Side-chain preferences of a minibinder for a DUF4387 domain-containing protein

The target, a DUF4387 domain-containing protein from Pseudomonadota: MTTVPLSSLATVIRSKNAGPFLLTFDVMFEDAAHFDTVWESGRFTKPAMAELFGVEENAITSIFAVPRGQAIKVTMRRQLPQGKLGESDMYGCQQHAPLLDLAIPLRVA

The starting design, a 70-residue minibinder: DIRFVIIVDGVEFHIYIYQDPDGDWIIEIDVYKDGKEYLFVIFLFKNSDGIDIWLAYEDDNGKLRFIKLN

Modelled complex:
Amino acid sequence: MTTVPLSSLATVIRSKNAGPFLLTFDVMFEDAAHFDTVWESGRFTKPAMAELFGVEENAITSIFAVPRGQAIKVTMRRQLPQGKLGESDMYGCQQHAPLLDLAIPLRVA
Amino acid sequence: DIRFVIIVDGVEFHIYIYQDPDGDWIIEIDVYKDGKEYLFVIFLFKNSDGIDIWLAYEDDNGKLRFIKLN
């Protein structure tokens, strides 16, 4: 099985604070086939996201797509509140780092 | 959610406005002109600093492109 990193398929991968207790990750694809491959990969499920981020499954509060915009959104409970001492990314802009290298299986025709 | 149609000089705009499960507003616009359909999607992503506004549109090859509007 051949895999590629999510960053090679997605055009935008970003994180943002959704209030003091939630983080949202946006993954956006210019290529429709890349969107379909990723969305259908089984990698954007609550168990898979919990494993990726090292959190309990119930910390992943939602996963959904906006198919016509070729976008995937994941929301999880923030493990450290925004602005807490010791957090390396006060604005939540870099917490998407585990997503960059997420291995996405390629389907070969 | 809100759905409506505007027709101006034979051009139809089918507009669908809704919130995703995170509460961000999404606007999907289908434009029908001369027998062709054009898709636009506007994302209003809230964050702690305000709202990021993204436009998704189809280029001449049918590929989606993203522009941050602010």

The site lies mostly on the target's strands. It offers nonpolar surface at Met28, Phe64 and Val66, positive charge at Arg14, Lys16, Lys73 and the helical Arg68, and negative charge at Asp26 and Glu30. All structures and binding effects described here are computed, with no experimental measurement. Each round alters the current lead, the best design so far.

Round 1 puts glycine in place of binder Leu39, which rests on target Arg68, and valine in place of binder Phe66, which lies against target Met28, Phe29 and Glu30. The predicted outcome is a large loss of affinity. Gly39 hardly reaches the arginine, while Val66 loses target Phe29 and makes a backbone hydrogen bond to Glu30. Reduced packing at either position could be responsible.

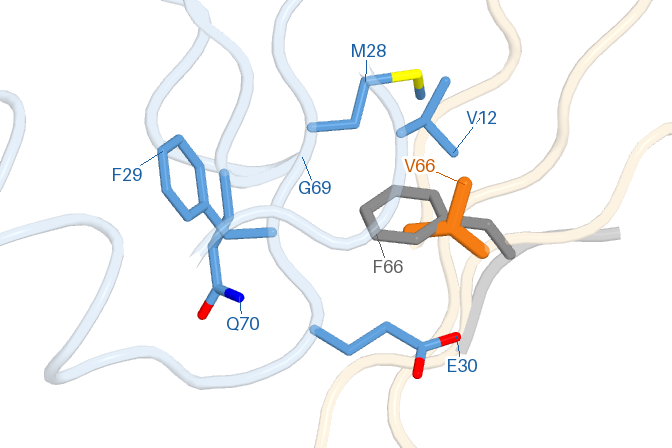
Valine in place of Phe66 near target Met28, Phe29 and Glu30, with the old side chain gray, the new one orange and target residues blue. These views use one predicted model apiece and draw its polar contacts as dashes; the description keeps to bonds found in a majority of the models.

Round 2 puts aspartate in place of binder Ser48, a loop residue grazing target Asn17, and methionine in place of binder Trp54, which covers target Val12 and Met28. The pair shifts predicted binding favorably and is carried forward. Asp48 hydrogen-bonds to the backbone of target Gly19, while Met54 retains only target Met28. The loop's new anchor may outweigh the lost packing, but this round cannot separate the edits.

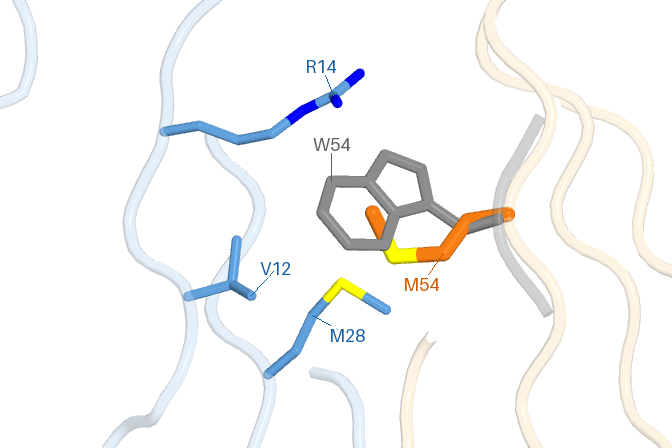
Methionine in place of Trp54, with target Val12, Arg14 and Met28.

Round 3 tries threonine in place of Phe66, on the binder's sixth strand against target Met28, Phe29 and Glu30. In the model, this appears to compromise binding severely. Thr66 makes a backbone hydrogen bond to target Glu30 but packs against Met28 alone, suggesting that a short, branched side chain cannot fill the ring's space.

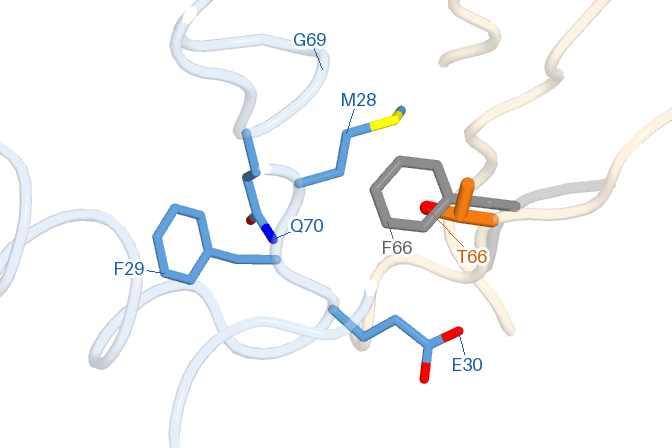
Threonine in place of Phe66, with target Met28, Phe29 and Glu30.

Round 4 puts histidine in place of Val41, which sits on the binder's fourth strand against target Arg68 and Gly69. Grafting it onto the current lead greatly loosens the predicted grip. The variant cannot be placed reliably on the target, so its contacts are unknown. A larger, more polar group may fit poorly so close to the target's helix.

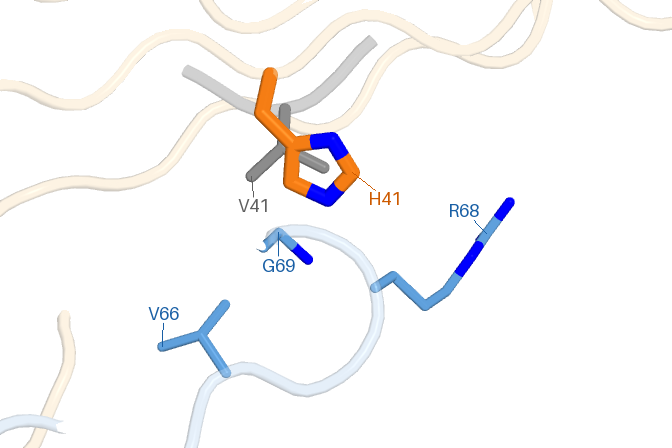
Histidine in place of Val41, with target Val66, Arg68 and Gly69.

Round 5 tries aspartate in place of binder Phe66, the ring touching target Met28, Phe29 and Glu30. The prediction is a large loss of affinity. Asp66 hydrogen-bonds to target Thr11 but brings its negative charge close to Glu30, whose backbone pairing with binder Leu64 disappears. Repulsion probably compounds the loss of the ring.

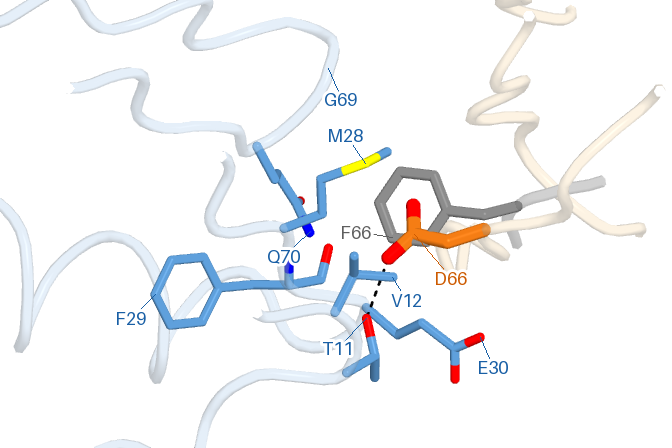
Aspartate in place of Phe66, with target Thr11, Met28 and Glu30.

Round 6 puts asparagine in place of Asp24, on the binder's third strand, which forms salt bridges with target Lys16 and Lys73 while lying near target Asp26. Placed in the current lead, it shifts predicted binding very unfavorably. No dependable bound arrangement emerges. Since asparagine keeps roughly the same shape, the missing charge is the likely cause.

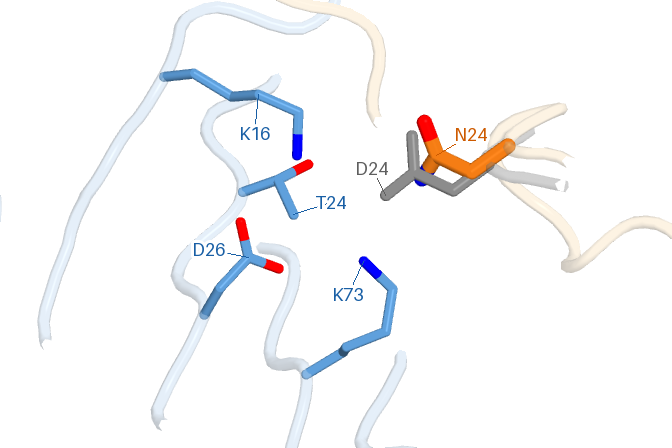
Asparagine in place of Asp24, laid onto the earlier design's pose, with target Lys16, Asp26 and Lys73.

Round 7 tries threonine in place of the same lysine-bridging Asp24. By the computation, this appears to compromise binding. Thr24 hydrogen-bonds to target Lys73 but forms no salt bridge. Both neutral replacements thus suggest that attraction to the lysines is worth more than relief from the neighboring acid.

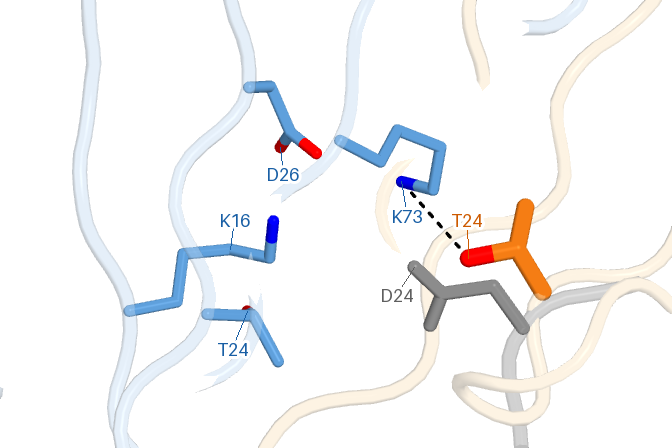
Threonine in place of Asp24, with target Lys16, Asp26 and Lys73.

Round 8 combines proline in place of binder Glu28, which packs and pairs with target Arg68, and valine in place of binder Phe66, beside target Met28, Phe29 and Glu30. Together they greatly loosen the modelled grip. The complex is too uncertain for contacts to be read. Proline removes a charge and may distort the third strand, while valine removes the ring, and either could contribute.

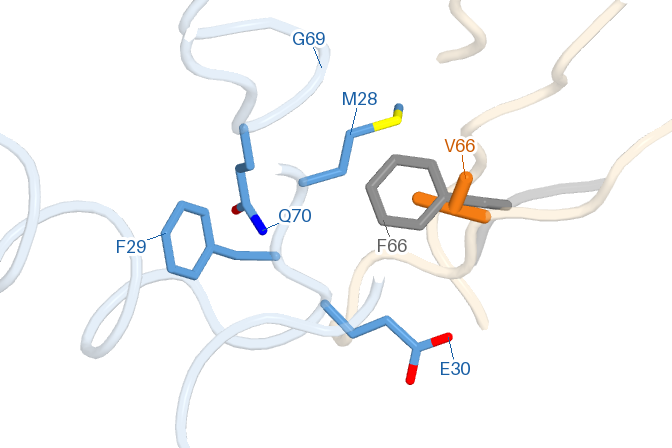
Valine in place of Phe66, with target Met28, Phe29 and Glu30.

Round 9 puts phenylalanine in place of binder Ile26, which touches target Val66, and isoleucine in place of binder Glu28, a salt-bridge partner of target Arg68. The predicted outcome is a loss of affinity. Phe26 adds contact with target Lys73, and Ile28 still leans on the arginine, which gains a bridge to binder Glu37. That bridge may be a poor substitute for the lost one, though the bulk of Phe26 could also matter.

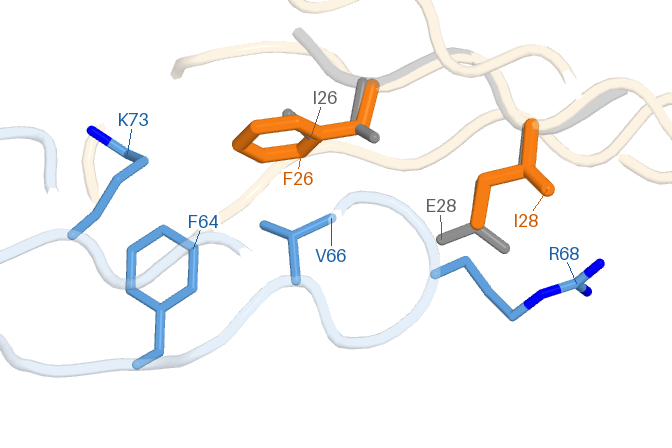
Phenylalanine in place of Ile26 and isoleucine in place of Glu28, with target Val66, Arg68 and Lys73.

Round 10 tries tryptophan in place of Phe45, on the binder's fourth strand against target Arg14, Asp26 and Met28. The edit leaves predicted binding about where it was and is not kept. Trp45 also reaches target Lys16 and Lys73, so wider contact alone does not seem to help.

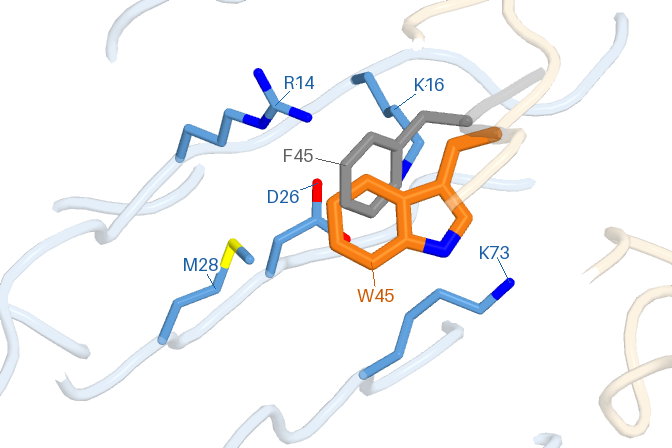
Tryptophan in place of Phe45, with target Arg14, Lys16, Asp26, Met28 and Lys73.

Round 11 puts lysine in place of binder Arg65, which lies along target Glu30 and forms a salt bridge with it. In the model, the edit appears to be neutral, and arginine stays. Lys65 keeps the bridge without the packing, which suggests that charge is what counts here.

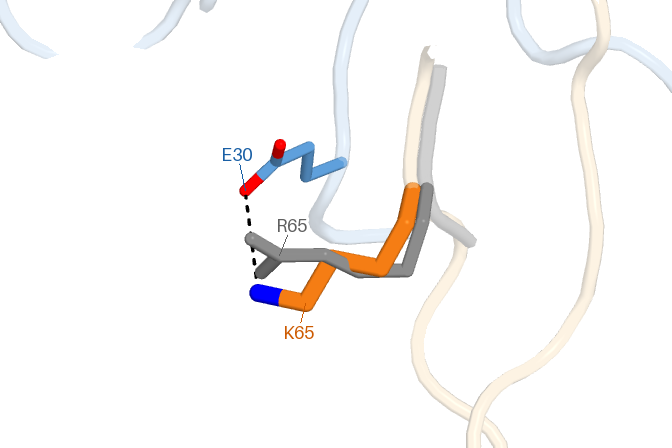
Lysine in place of Arg65, with target Glu30.

Round 12 tries tyrosine in place of binder Phe66, against target Met28, Phe29 and Glu30. Grafting it onto the current lead leaves the predicted grip essentially unchanged, so it is set aside. Tyr66 preserves the packing and hydrogen-bonds to the backbone of target Phe29, Gly69 and Gln70. These bonds may only repay the cost of taking its hydroxyl out of water.

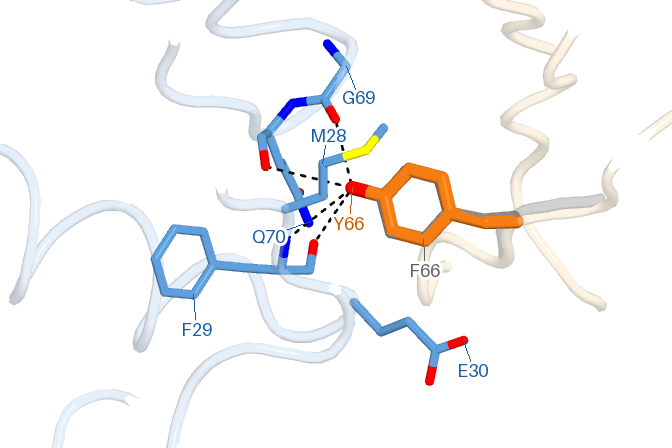
Tyrosine in place of Phe66, with target Met28, Phe29, Gly69 and Gln70.

Round 13 puts histidine in place of binder Phe66, which still touches target Met28, Phe29 and Glu30. The predicted outcome is a gain of affinity, and the variant becomes the current lead. His66 rests on target Met28 and hydrogen-bonds to the backbone of Gly69. Elsewhere, binder Asp48 gains backbone pairing with target Asn17, while binder Phe43 and Leu64 shed some packing. A compact polar ring plausibly supplies both a flat face and a well-placed donor.

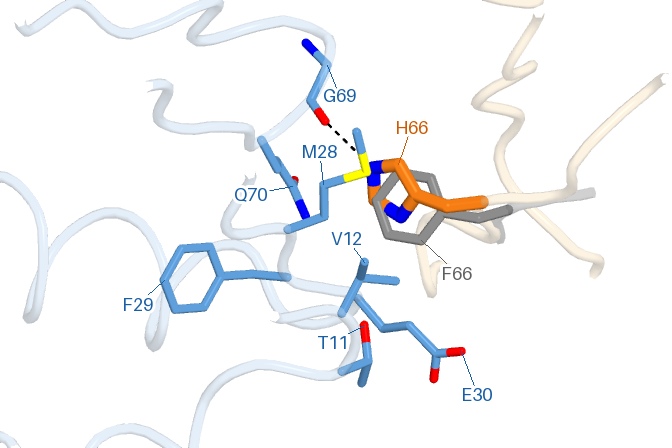
Histidine in place of Phe66, with target Met28, Phe29, Glu30 and Gly69.

Round 14 tries tryptophan in place of binder Glu37, which only brushes target Arg68. Placed in the current lead, it leaves expected binding much where it was and is dropped. Trp37 finds no lasting contact with the target, as befits a position at the margin of the interface.

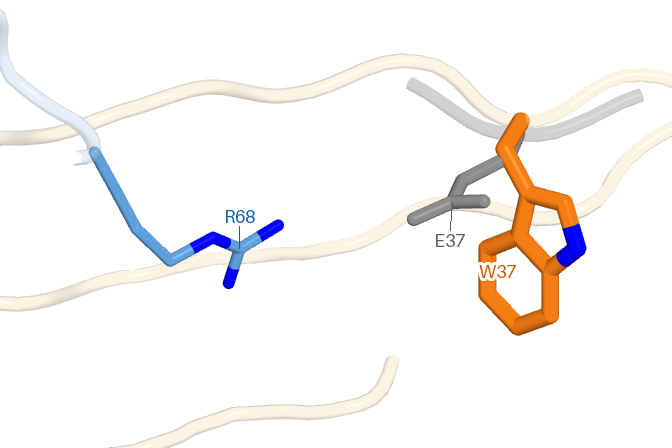
Tryptophan in place of Glu37, with target Arg68.

Round 15 puts threonine in place of Phe43, which reaches from the binder's fourth strand to target Val66, Gly69 and Ala71. According to the computation, this appears to compromise binding. Thr43 has no consistent contact with the target, probably because a patch of such small residues needs a large side chain to reach it.

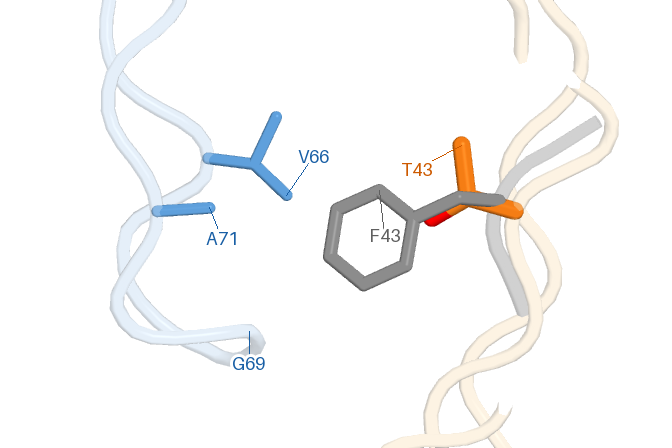
Threonine in place of Phe43, with target Val66, Gly69 and Ala71.

Round 16 tries tyrosine in place of binder Phe45, which now touches target Lys16 and Met28. Adding it to the current lead improves the predicted grip, and it is kept. Tyr45 lies against target Lys16, Asp26 and Lys73, and binder Tyr18 gains contact with target Phe64. A hydroxyl-bearing ring may suit these charged surroundings better than phenylalanine or tryptophan, although no specific hydrogen bond explains the gain.

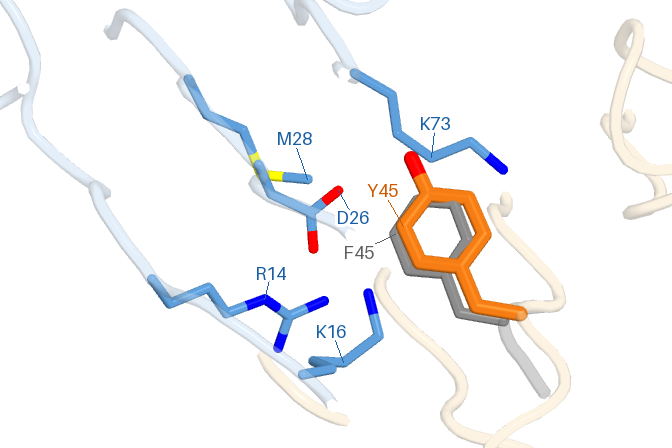
Tyrosine in place of Phe45, with target Lys16, Asp26, Met28 and Lys73.

Round 17 puts tryptophan in place of Met54, on the binder's fifth strand, where methionine touches only target Met28. This reversion shifts predicted binding favorably and is retained. Trp54 spans target Val12, Arg14 and Met28, while target Lys16 loses contact with binder Tyr45 and gains a salt bridge to binder Asp49. The broad ring probably covers the patch better. This hints that Asp48 drove the gain in round 2, although the surrounding design has since changed.

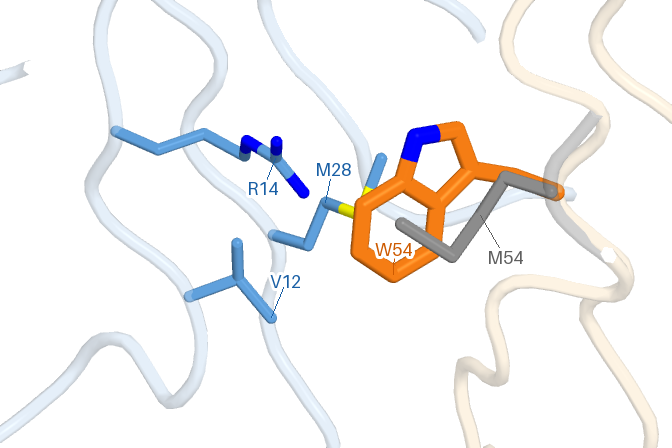
Tryptophan in place of Met54, with target Val12, Arg14 and Met28.

The best design overall is the product of round 17: DIRFVIIVDGVEFHIYIYQDPDGDWIIEIDVYKDGKEYLFVIFLYKNDDGIDIWLAYEDDNGKLRHIKLN

It differs from the start by tyrosine in place of Phe45, aspartate in place of Ser48 and histidine in place of Phe66. It is predicted to bind far better, and its interface is modelled with confidence.

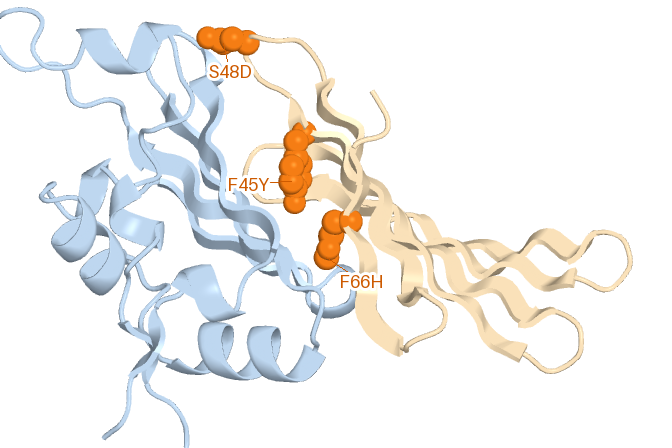
The final complex, with the target pale blue, the binder pale orange and side chains that differ from the start as orange spheres.

The predictions favor a binder that answers this target's basic residues with acids. Binder Asp24, alongside Asp20 and Asp22, meets target Lys73, and binder Glu28 and Asp30 meet target Arg68, though only Asp24 is tested alone. Either arginine or lysine at binder position 65 serves target Glu30. The target's backbone offers further anchors, at Asn17 and Gly19 for binder Asp48 and at Glu30 for binder Leu64.

For packing, the predictions favor rings on the binder: phenylalanine at 43, tyrosine at 45, tryptophan at 54 and histidine at 66, where phenylalanine and tyrosine are tolerated. Position 41 does better with compact valine than with histidine, and tryptophan at 37 or 45 brings no evident benefit. The changes to avoid are neutralizing Asp24, shrinking Phe43 and placing a small or acidic side chain at 66, and, less certainly because they come in paired edits, removing Leu39 or the charge of Glu28.